Designing a minibinder against a Balneolales DNA-binding protein

An aspartate sits on a helix of our target, a negative charge among leucine and isoleucine side chains. The target is a DNA-binding protein from Balneolales, possibly just one domain of it, and our binder is a helical protein of 68 residues. Every structure and binding outcome here is computed rather than measured.

The target: MKRSIYVETTIFSYLTGKPSANLINAARQQTTNLWWEKRRKDFRLFVALPVIDEASNGDPDAAAKRLAVIRKIPVIGLTPQASVLASFLIKETPFPVNAEVDALHIAIACVNQFDFILTWNFKHIANAEIRSKLEILVESQGYRLPVICTPEEFVY

The starting binder: QSIEEAFKEIAKELGLSDEELKVLEKLYKKAKKKNSKGHSKSSILTVMTYLFEKYGLEAVFAFLELIQ

Folding the sequences together gives this model.
């Protein structure tokens, strides 16, 4: 069976955003498009309601482009178990501020036993400084932390 | 568009009874009170979860479009 990926909101932002003059952002756009074209079919892709909510915000035209891609991907619901785990992670993990939704992304992926979380969110999700603590905390609640990765790790 | 107007519109679009509309409004208000300062993200996700489970994904998209 194909391995599963929880696709976090930042992926859709880079996939559908206007070309960036910032060199780092432009490279991420290109890498994300390459993953989408060459690798996405090797996996079972999923999004959750928080991804849809975040993708619906901001400029209406930009939101419409993100949501059009998201409509092609199976959607999983938000369970009480995920909400409980997210609250625990917010309390116990030394996240930088404003991590509530990002903790929810992690919790949903843990509760649903995904193999990977695909993201460009280095502040809260793919944060090397908290990874070991996050893993210990998730495991203390009976879950396993999915492998957190970027599109770059799948295309090169 | 106000959240109250969005609820009325979604009720019309999905064919909700007055009772079903009251359930949505009560759920939103309860979620908003629980957050005390009241927002908006938790309340929206609560409504989205209810709509998703009861009416499916198209109801979620319709709701999000109406509250923009």
């Amino acid at each position: 069976m194909k391995r599963s990926i929880y696709v976090e909101t930042t992926i859709f932002s880079y996939l559908t955003g206007k070309p960036s003059a910032n060199l780092i952002n432009a490279a991420r756009q290109q890498t994300t498009n390459l993953w989408w074209e060459k690798r996405r079919k090797d996996f079972r892709l999923f999004v959750a309601l928080p991804v849809i909510d975040e993708a619906s915000n901001g400029d209406p035209d930009a939101a419409a482009k993100r949501l059009a891609v998201i409509r092609k991907i199976p959607v999983i619901g938000l369970t009480p178990q995920a909400s409980v785990l997210a609250s625990f992670l917010i309390k116990e993990t030394p996240f930088p501020v404003n991590a509530e939704v990002d903790a929810l992304h992690i919790a949903i992926a843990c509760v649903n036993q995904f193999d990977f979380i695909l993201t460009w969110n280095f502040k809260h999700i793919a944060n090397a400084e908290i990874r070991s603590k996050l893993e210990i905390l998730v495991e203390s609640q009976g879950y396993r932390l999915p492998v957190i990765c970027t599109p770059e790790e799948f295309v090169y | 568009q106000s959240i109250e107007e969005a609820f009325k519109e979604i009720a019309k679009e999905l064919g909700l009874s007055d009772e079903e509309l009251k359930v949505l409004e009560k759920l939103y208000k309860k979620a908003k009170k629980k957050n005390s300062k009241g927002h908006s993200k938790s309340s929206i996700l609560t409504v989205m979860t209810y709509l998703f489970e009861k009416y499916g994904l198209e109801a979620v998209f319709a709701f999000l479009e109406l509250i923009q």

That aspartate is Asp53. At the outset, the binder's third helix lays Leu45, Met48 and Phe52 against the target's Leu49. From its fourth helix, Phe61 meets the target's Ile52, Leu67 and Arg71, while Glu58 pairs with that arginine. Each step makes substitutions in the parent, the best binder so far, and is compared with it.

Step 1. For the variant with phenylalanine 52 to lysine and glutamate 58 to valine, predicted affinity declines sharply. Lysine still reaches the target's Leu49 and Val75 but loses Gly77, and it brings a charge to a greasy patch. Valine gives up the salt bridge to the target's Arg71. Either change could be costly, and we keep neither.

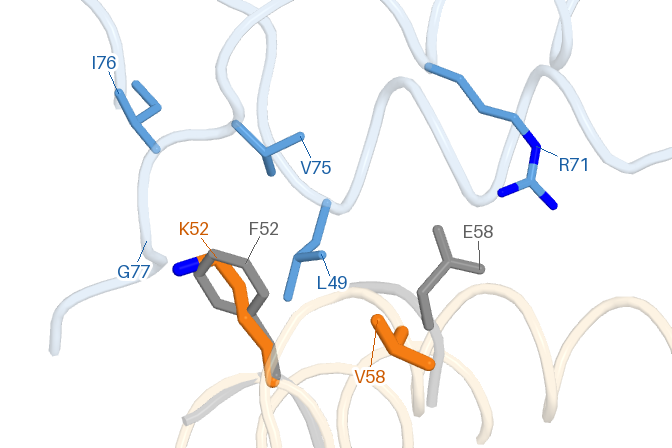
Phenylalanine 52 to lysine and glutamate 58 to valine near the target's Leu49, Arg71 and Val75, with old side chains gray, new ones orange and target residues blue. Only one of the repeated predictions is pictured each time, with dashes for its possible hydrogen bonds; the description keeps to bonds found in a majority of the models.

Step 2. With lysine 37 to asparagine and phenylalanine 52 to histidine, the binder is predicted to hold the target about as tightly. Position 37 lies in a loop and has no lasting contact either way. Histidine keeps only the target's Leu49, so perhaps a flat ring suffices here. The parent stays.

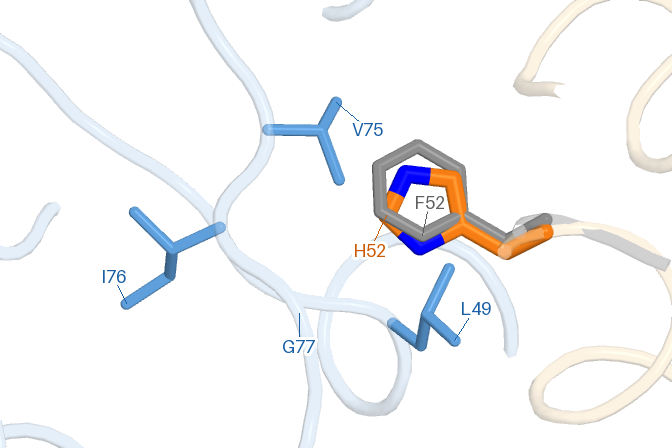
Phenylalanine 52 to histidine beside the target's Leu49, Val75, Ile76 and Gly77.

Step 3. The sequence containing phenylalanine 52 to leucine and glutamine 68 to aspartate binds more loosely in the model. Leucine, like histidine, keeps only the target's Leu49, but it has no ring. At the binder's tip, aspartate loses the hydrogen bond to the backbone of the target's Ser56. A salt bridge appears between the binder's Lys41 and the target's Asp53, but we still drop the pair.

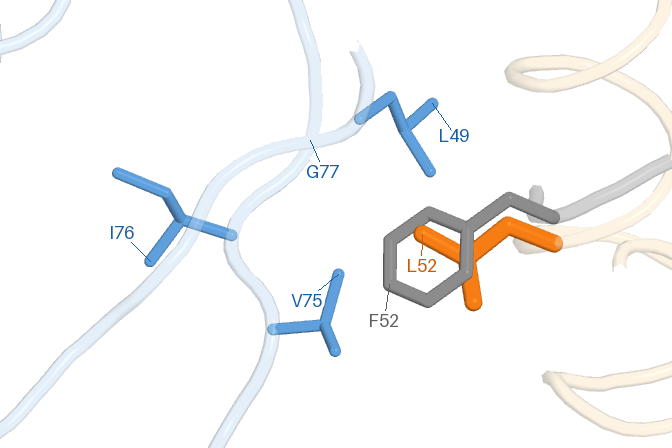
Phenylalanine 52 to leucine beside the target's Leu49, Val75, Ile76 and Gly77.

Step 4. With isoleucine 44 to lysine and threonine 49 to isoleucine, the modelled complex stays about as strong. Both old side chains only graze the target. The lysine now pairs with its Asp53 and hydrogen-bonds to Ser56 and Asn57, and the isoleucine rests on its Leu49 and Leu78. The binder's Met48, though, loses the target's Leu49. New contacts need not bring a net gain, and the parent stands.

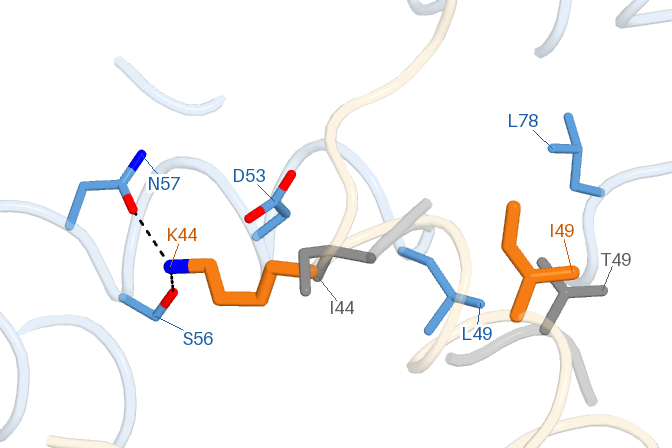
Isoleucine 44 to lysine and threonine 49 to isoleucine with the target's Leu49, Asp53, Ser56, Asn57 and Leu78.

Step 5. When leucine 45 to tryptophan and phenylalanine 61 to isoleucine are modelled, the complex is stabilized. Tryptophan trades the target's Leu49 and Pro50 for Val101 and Leu104, and hydrogen-bonds to Asp53, a good use of a large ring with one donor. Isoleucine only brushes the surface that phenylalanine covered. Elsewhere, the binder's Lys41, Leu57 and Val60 pick up the target's Asp53, Ile52 and Leu49, respectively. We cannot divide the credit, and both substitutions enter the new parent.

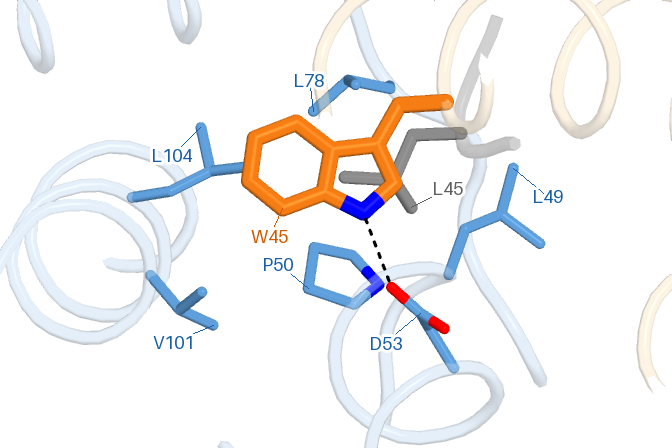
Leucine 45 to tryptophan among the target's Leu49, Pro50, Asp53, Val101 and Leu104.

Step 6. For the variant with phenylalanine 52 to valine and leucine 57 to phenylalanine, predicted affinity falls steeply. In the parent, both positions touch the target's Val75, but the variant has no reliable placement, so we cannot read its contacts. Shrinking one side chain while enlarging its neighbour may spoil their fit. We discard both.

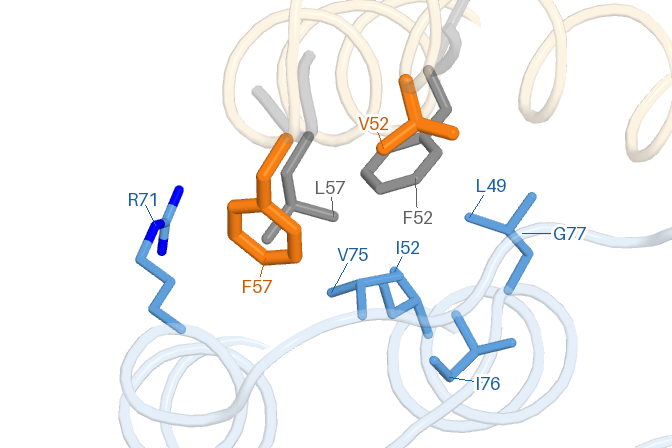
Phenylalanine 52 to valine and leucine 57 to phenylalanine with the target's Leu49, Ile52, Arg71 and Val75.

Step 7. With isoleucine 61 to glutamate and leucine 64 to phenylalanine, the binder is expected to bind far less tightly. Again the docking is uncertain. In the parent, Leu64 nestles against the target's Ile52, Asp53 and Ser56. A ring might crowd that spot, and glutamate might be uncomfortable beside the target's Ile52 and Leu67. Neither is kept.

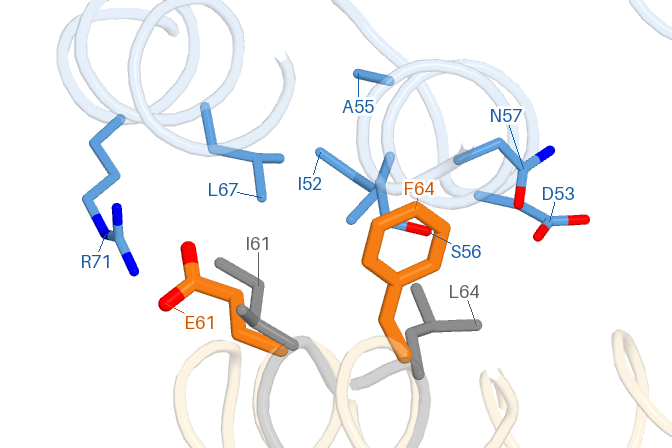
Isoleucine 61 to glutamate and leucine 64 to phenylalanine, laid onto the parent's pose, near the target's Ile52, Asp53, Ser56 and Leu67.

Step 8. The sequence containing histidine 39 to serine and threonine 49 to asparagine is predicted to bind more tightly. Loop position 39 makes no steady contact before or after. Where threonine skimmed the target's Leu49 and Leu78, asparagine settles against both and hydrogen-bonds to the backbone of Leu78. That bond, which the isoleucine of step 4 cannot make with its side chain, is a plausible cause. Both substitutions go forward.

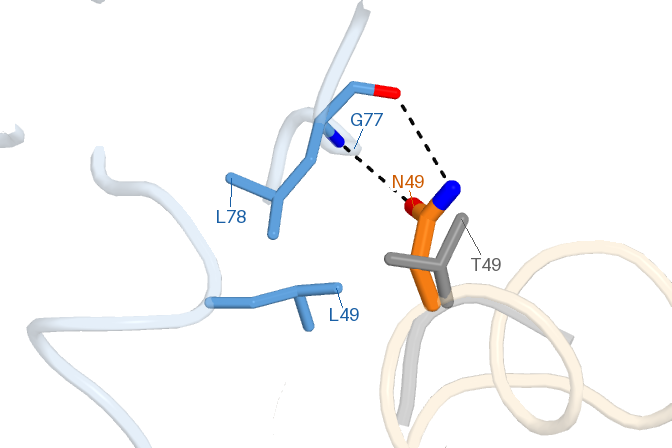
Threonine 49 to asparagine beside the target's Leu49, Gly77 and Leu78.

Step 9. Owing to tryptophan 45 to leucine and tyrosine 50 to phenylalanine, the modelled complex weakens. Leucine returns to the target's Leu49 and Pro50, giving up Val101, Leu104 and the hydrogen bond to Asp53. Position 50 stays off the interface, so the lost tryptophan is the likelier explanation. We keep the parent.

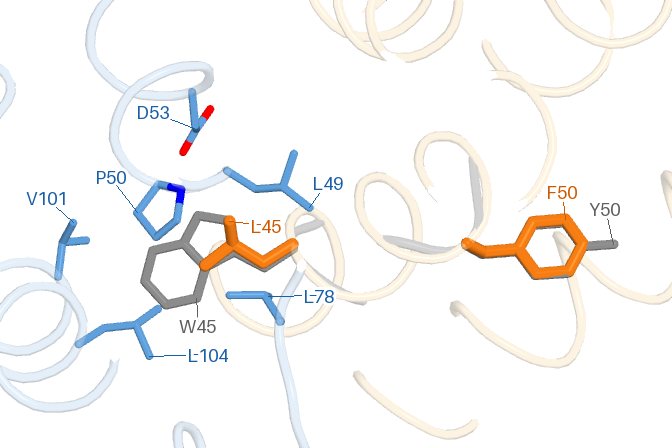
Tryptophan 45 to leucine and tyrosine 50 to phenylalanine, with the target's Leu49, Pro50, Asp53, Val101 and Leu104.

Step 10. When lysine 41 to serine and isoleucine 61 to tyrosine are modelled, the complex is destabilized. Serine loses the salt bridge to the target's Asp53. Tyrosine leans on the target's Ile52 and Arg71, but the binder's Phe52, Leu57 and Val60 each lose a contact, so its bulk may disturb the surrounding fit. We pass over both.

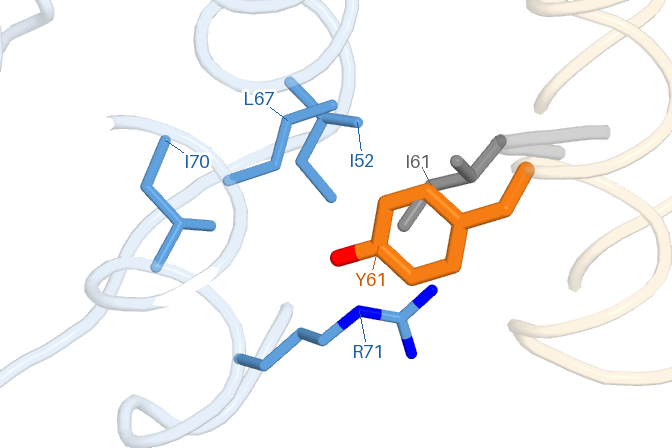
Isoleucine 61 to tyrosine near the target's Ile52, Leu67, Ile70 and Arg71.

Step 11. For the variant with serine 36 to glycine and lysine 41 to serine, predicted affinity declines. Loop position 36 has no steady partner in either form. The salt bridge to the target's Asp53 goes again, and the binder's Trp45 loses both its hydrogen bond to that aspartate and its contact with the target's Val101. The lysine may help seat the ring, though glycine could also loosen the loop. The parent remains.

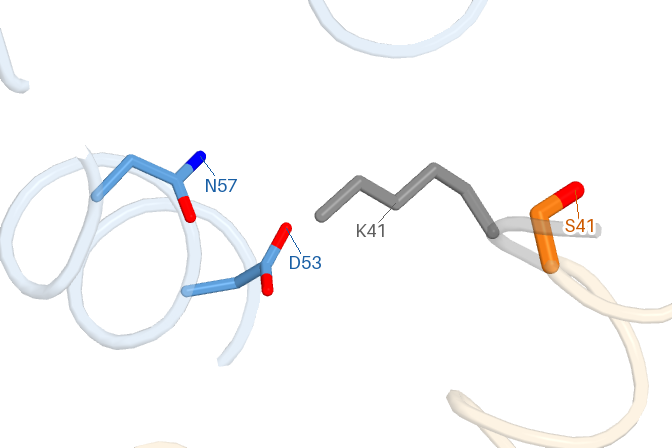
Lysine 41 to serine near the target's Asp53 and Asn57.

Step 12. With lysine 41 to serine and glutamine 68 to lysine, the binder appears in the model to bind less tightly. Glutamine hydrogen-bonded to the target's Ser56; the new lysine does that, reaches Asn57 and takes over the salt bridge to Asp53. Yet the binder's Trp45 slips as in step 11. Where the positive charge comes from seems to matter, and we keep neither substitution.

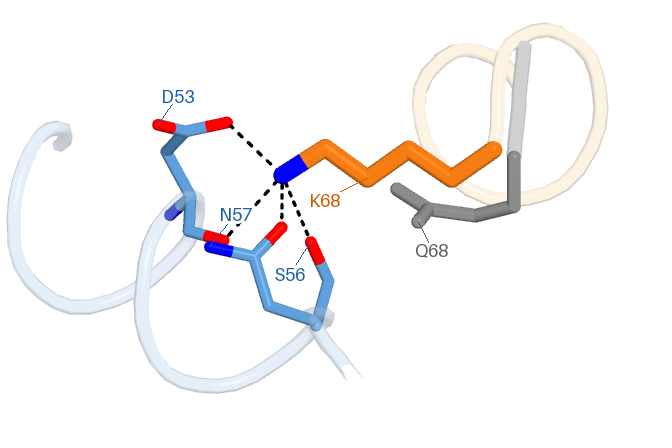
Glutamine 68 to lysine with the target's Asp53, Ser56 and Asn57.

Step 13. The sequence containing leucine 14 to glutamate and leucine 24 to alanine is predicted to bind much more loosely. These positions, in the binder's first and second helices, have no steady target contact before or after, so the interface does not explain the result. The leucines may support the binder's own fold, and we retain them.

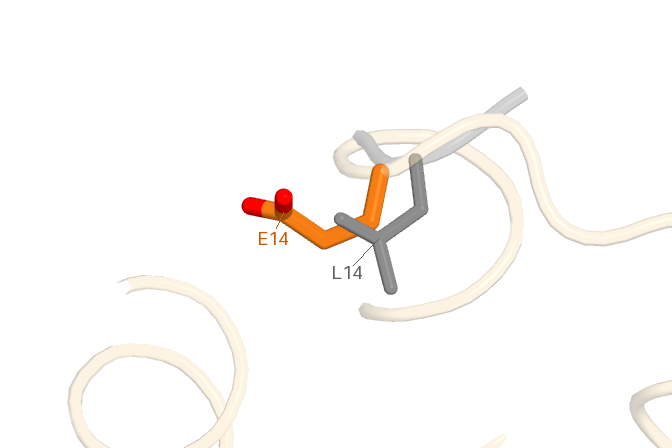
Leucine 14 to glutamate, with no target residue close enough to draw.

Step 14. Owing to leucine 64 to glutamate and glutamine 68 to lysine, the computed complex weakens. Glutamate loses the target's Ile52 and puts a negative charge near Asp53, where repulsion is likely. This time lysine merely rests on the target's Ser56, without glutamine's hydrogen bond. The parent is unchanged.

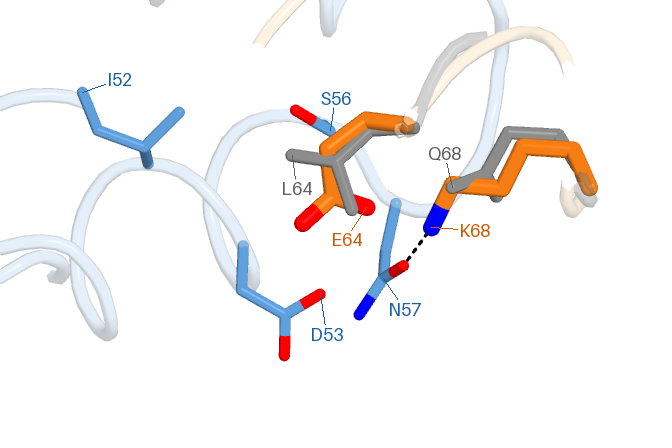
Leucine 64 to glutamate and glutamine 68 to lysine with the target's Ile52, Asp53, Ser56 and Asn57.

Step 15. When tryptophan 45 to lysine and valine 60 to phenylalanine are modelled, the complex is greatly destabilized. The binder shifts on the target. The new lysine engages the target's Asp53, Ser56 and Asn57 but abandons Val101 and Leu104, and the binder's Lys41 loses its salt bridge. Phenylalanine sits on the target's Ile52 and Ser56 instead of Leu49. Polar bonds apparently cannot make up for this rearrangement, and we reject the pair.

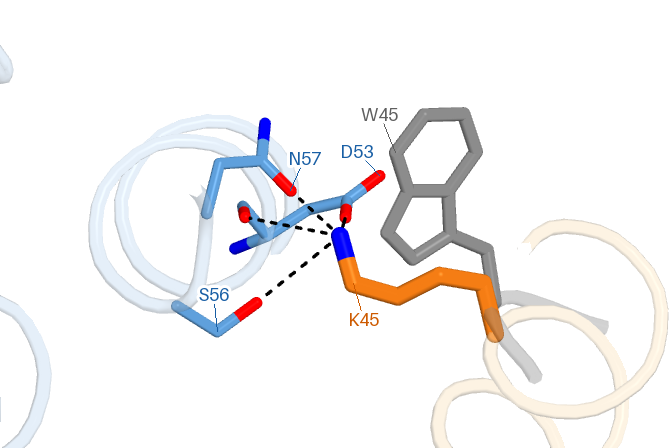
Tryptophan 45 to lysine, with the old binder laid onto the new pose, near the target's Asp53, Ser56 and Asn57.

Step 16. For the variant with lysine 41 to arginine and methionine 48 to tryptophan, predicted affinity drops sharply. Arginine keeps the charge but not the salt bridge. The new tryptophan hydrogen-bonds to the target's Asp53 and loses methionine's contact with Leu49, while the binder's Trp45 loses its own bond to the aspartate. The two rings may be competing. We keep the parent.

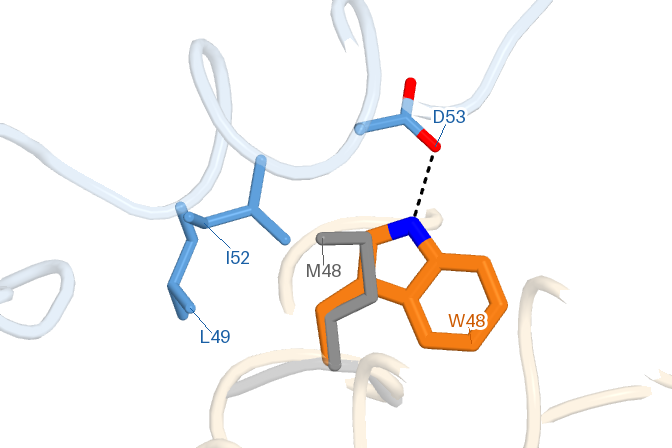
Methionine 48 to tryptophan beside the target's Leu49, Ile52 and Asp53.

Step 17. With asparagine 49 to serine and valine 60 to isoleucine, the binder is expected to bind far less tightly. The shorter serine loses the backbone bond to the target's Leu78 and scarcely reaches Leu49. Isoleucine touches the target's Ile52 instead of Leu49. Both changes loosen the grip on that leucine, which may explain so large an effect. Neither goes forward.

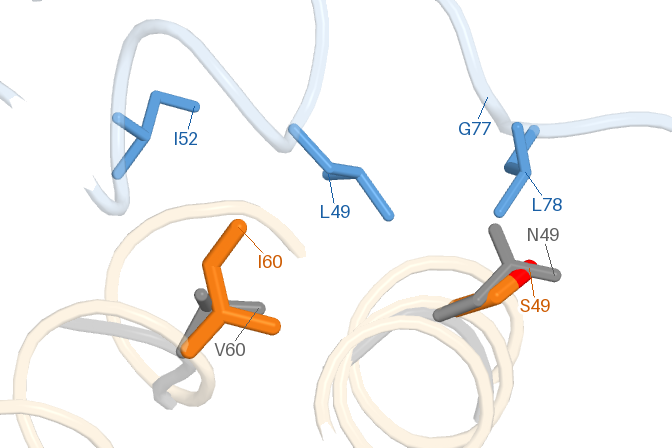
Asparagine 49 to serine and valine 60 to isoleucine with the target's Leu49, Ile52, Gly77 and Leu78.

Step 18. The sequence containing tryptophan 45 to leucine and methionine 48 to tyrosine binds more loosely in the model. Tyrosine supplies a hydrogen bond to the target's Asp53 but lets go of Leu49, and leucine again falls short of Val101 and Leu104. Replacing tryptophan's hydrogen bond alone seems insufficient, so the parent stays.

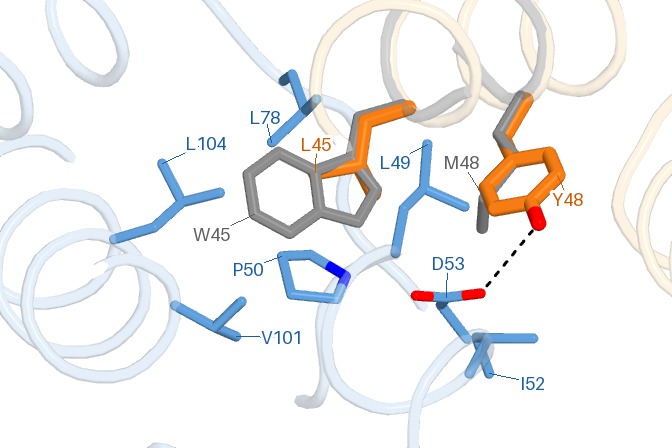
Tryptophan 45 to leucine and methionine 48 to tyrosine with the target's Leu49, Asp53, Val101 and Leu104.

Step 19. Owing to glutamate 58 to tryptophan and isoleucine 61 to aspartate, the modelled complex weakens greatly. Tryptophan finds no steady partner, and the salt bridge to the target's Arg71 is gone. Aspartate only grazes the target's Ile52 and Arg71, without restoring the bridge. We drop both.

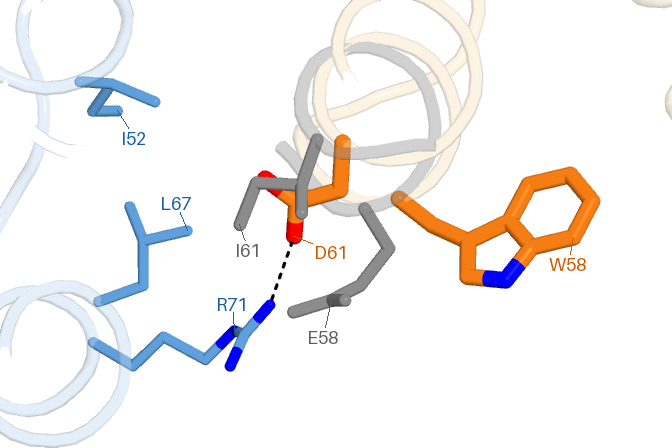
Glutamate 58 to tryptophan and isoleucine 61 to aspartate near the target's Ile52, Leu67 and Arg71.

Our best design is the one from step 8, carrying Ser39, Trp45, Asn49 and Ile61. It is predicted to bind more tightly than the start, with a confidently modelled interface.

The final binder: QSIEEAFKEIAKELGLSDEELKVLEKLYKKAKKKNSKGSSKSSIWTVMNYLFEKYGLEAVIAFLELIQ

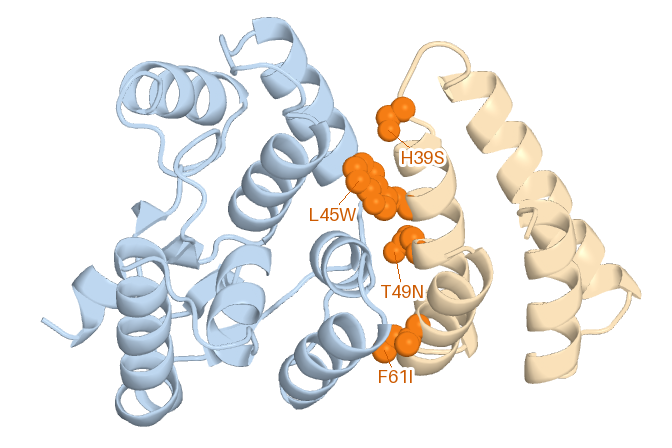
The whole final complex, with the target pale blue, the binder pale orange and side chains that differ from the start as orange spheres.

So what does this target want? Since our substitutions come in pairs, these preferences are inferences. At the target's Asp53, the predictions favor a lysine at binder position 41 and a tryptophan at 45 that also reaches the target's Val101 and Leu104. Around the target's Leu49, they favor the binder's flexible Met48, small Val60 and a ring at 52, with Asn49 bonding to the backbone of the target's Leu78. The binder's Leu57 and Leu64 supply hydrophobic cover for the target's Ile52, while its Glu58 and Gln68 offer a negative charge to the target's Arg71 and a hydrogen bond to Ser56.

The predictions argue against acids at binder positions 61 and 64, bulky rings at 48, 57, 60 and 64, and removing the leucines at 14 and 24 together. They also give little reason to add another partner for the target's Asp53 at the expense of Lys41 or Trp45 in the binder.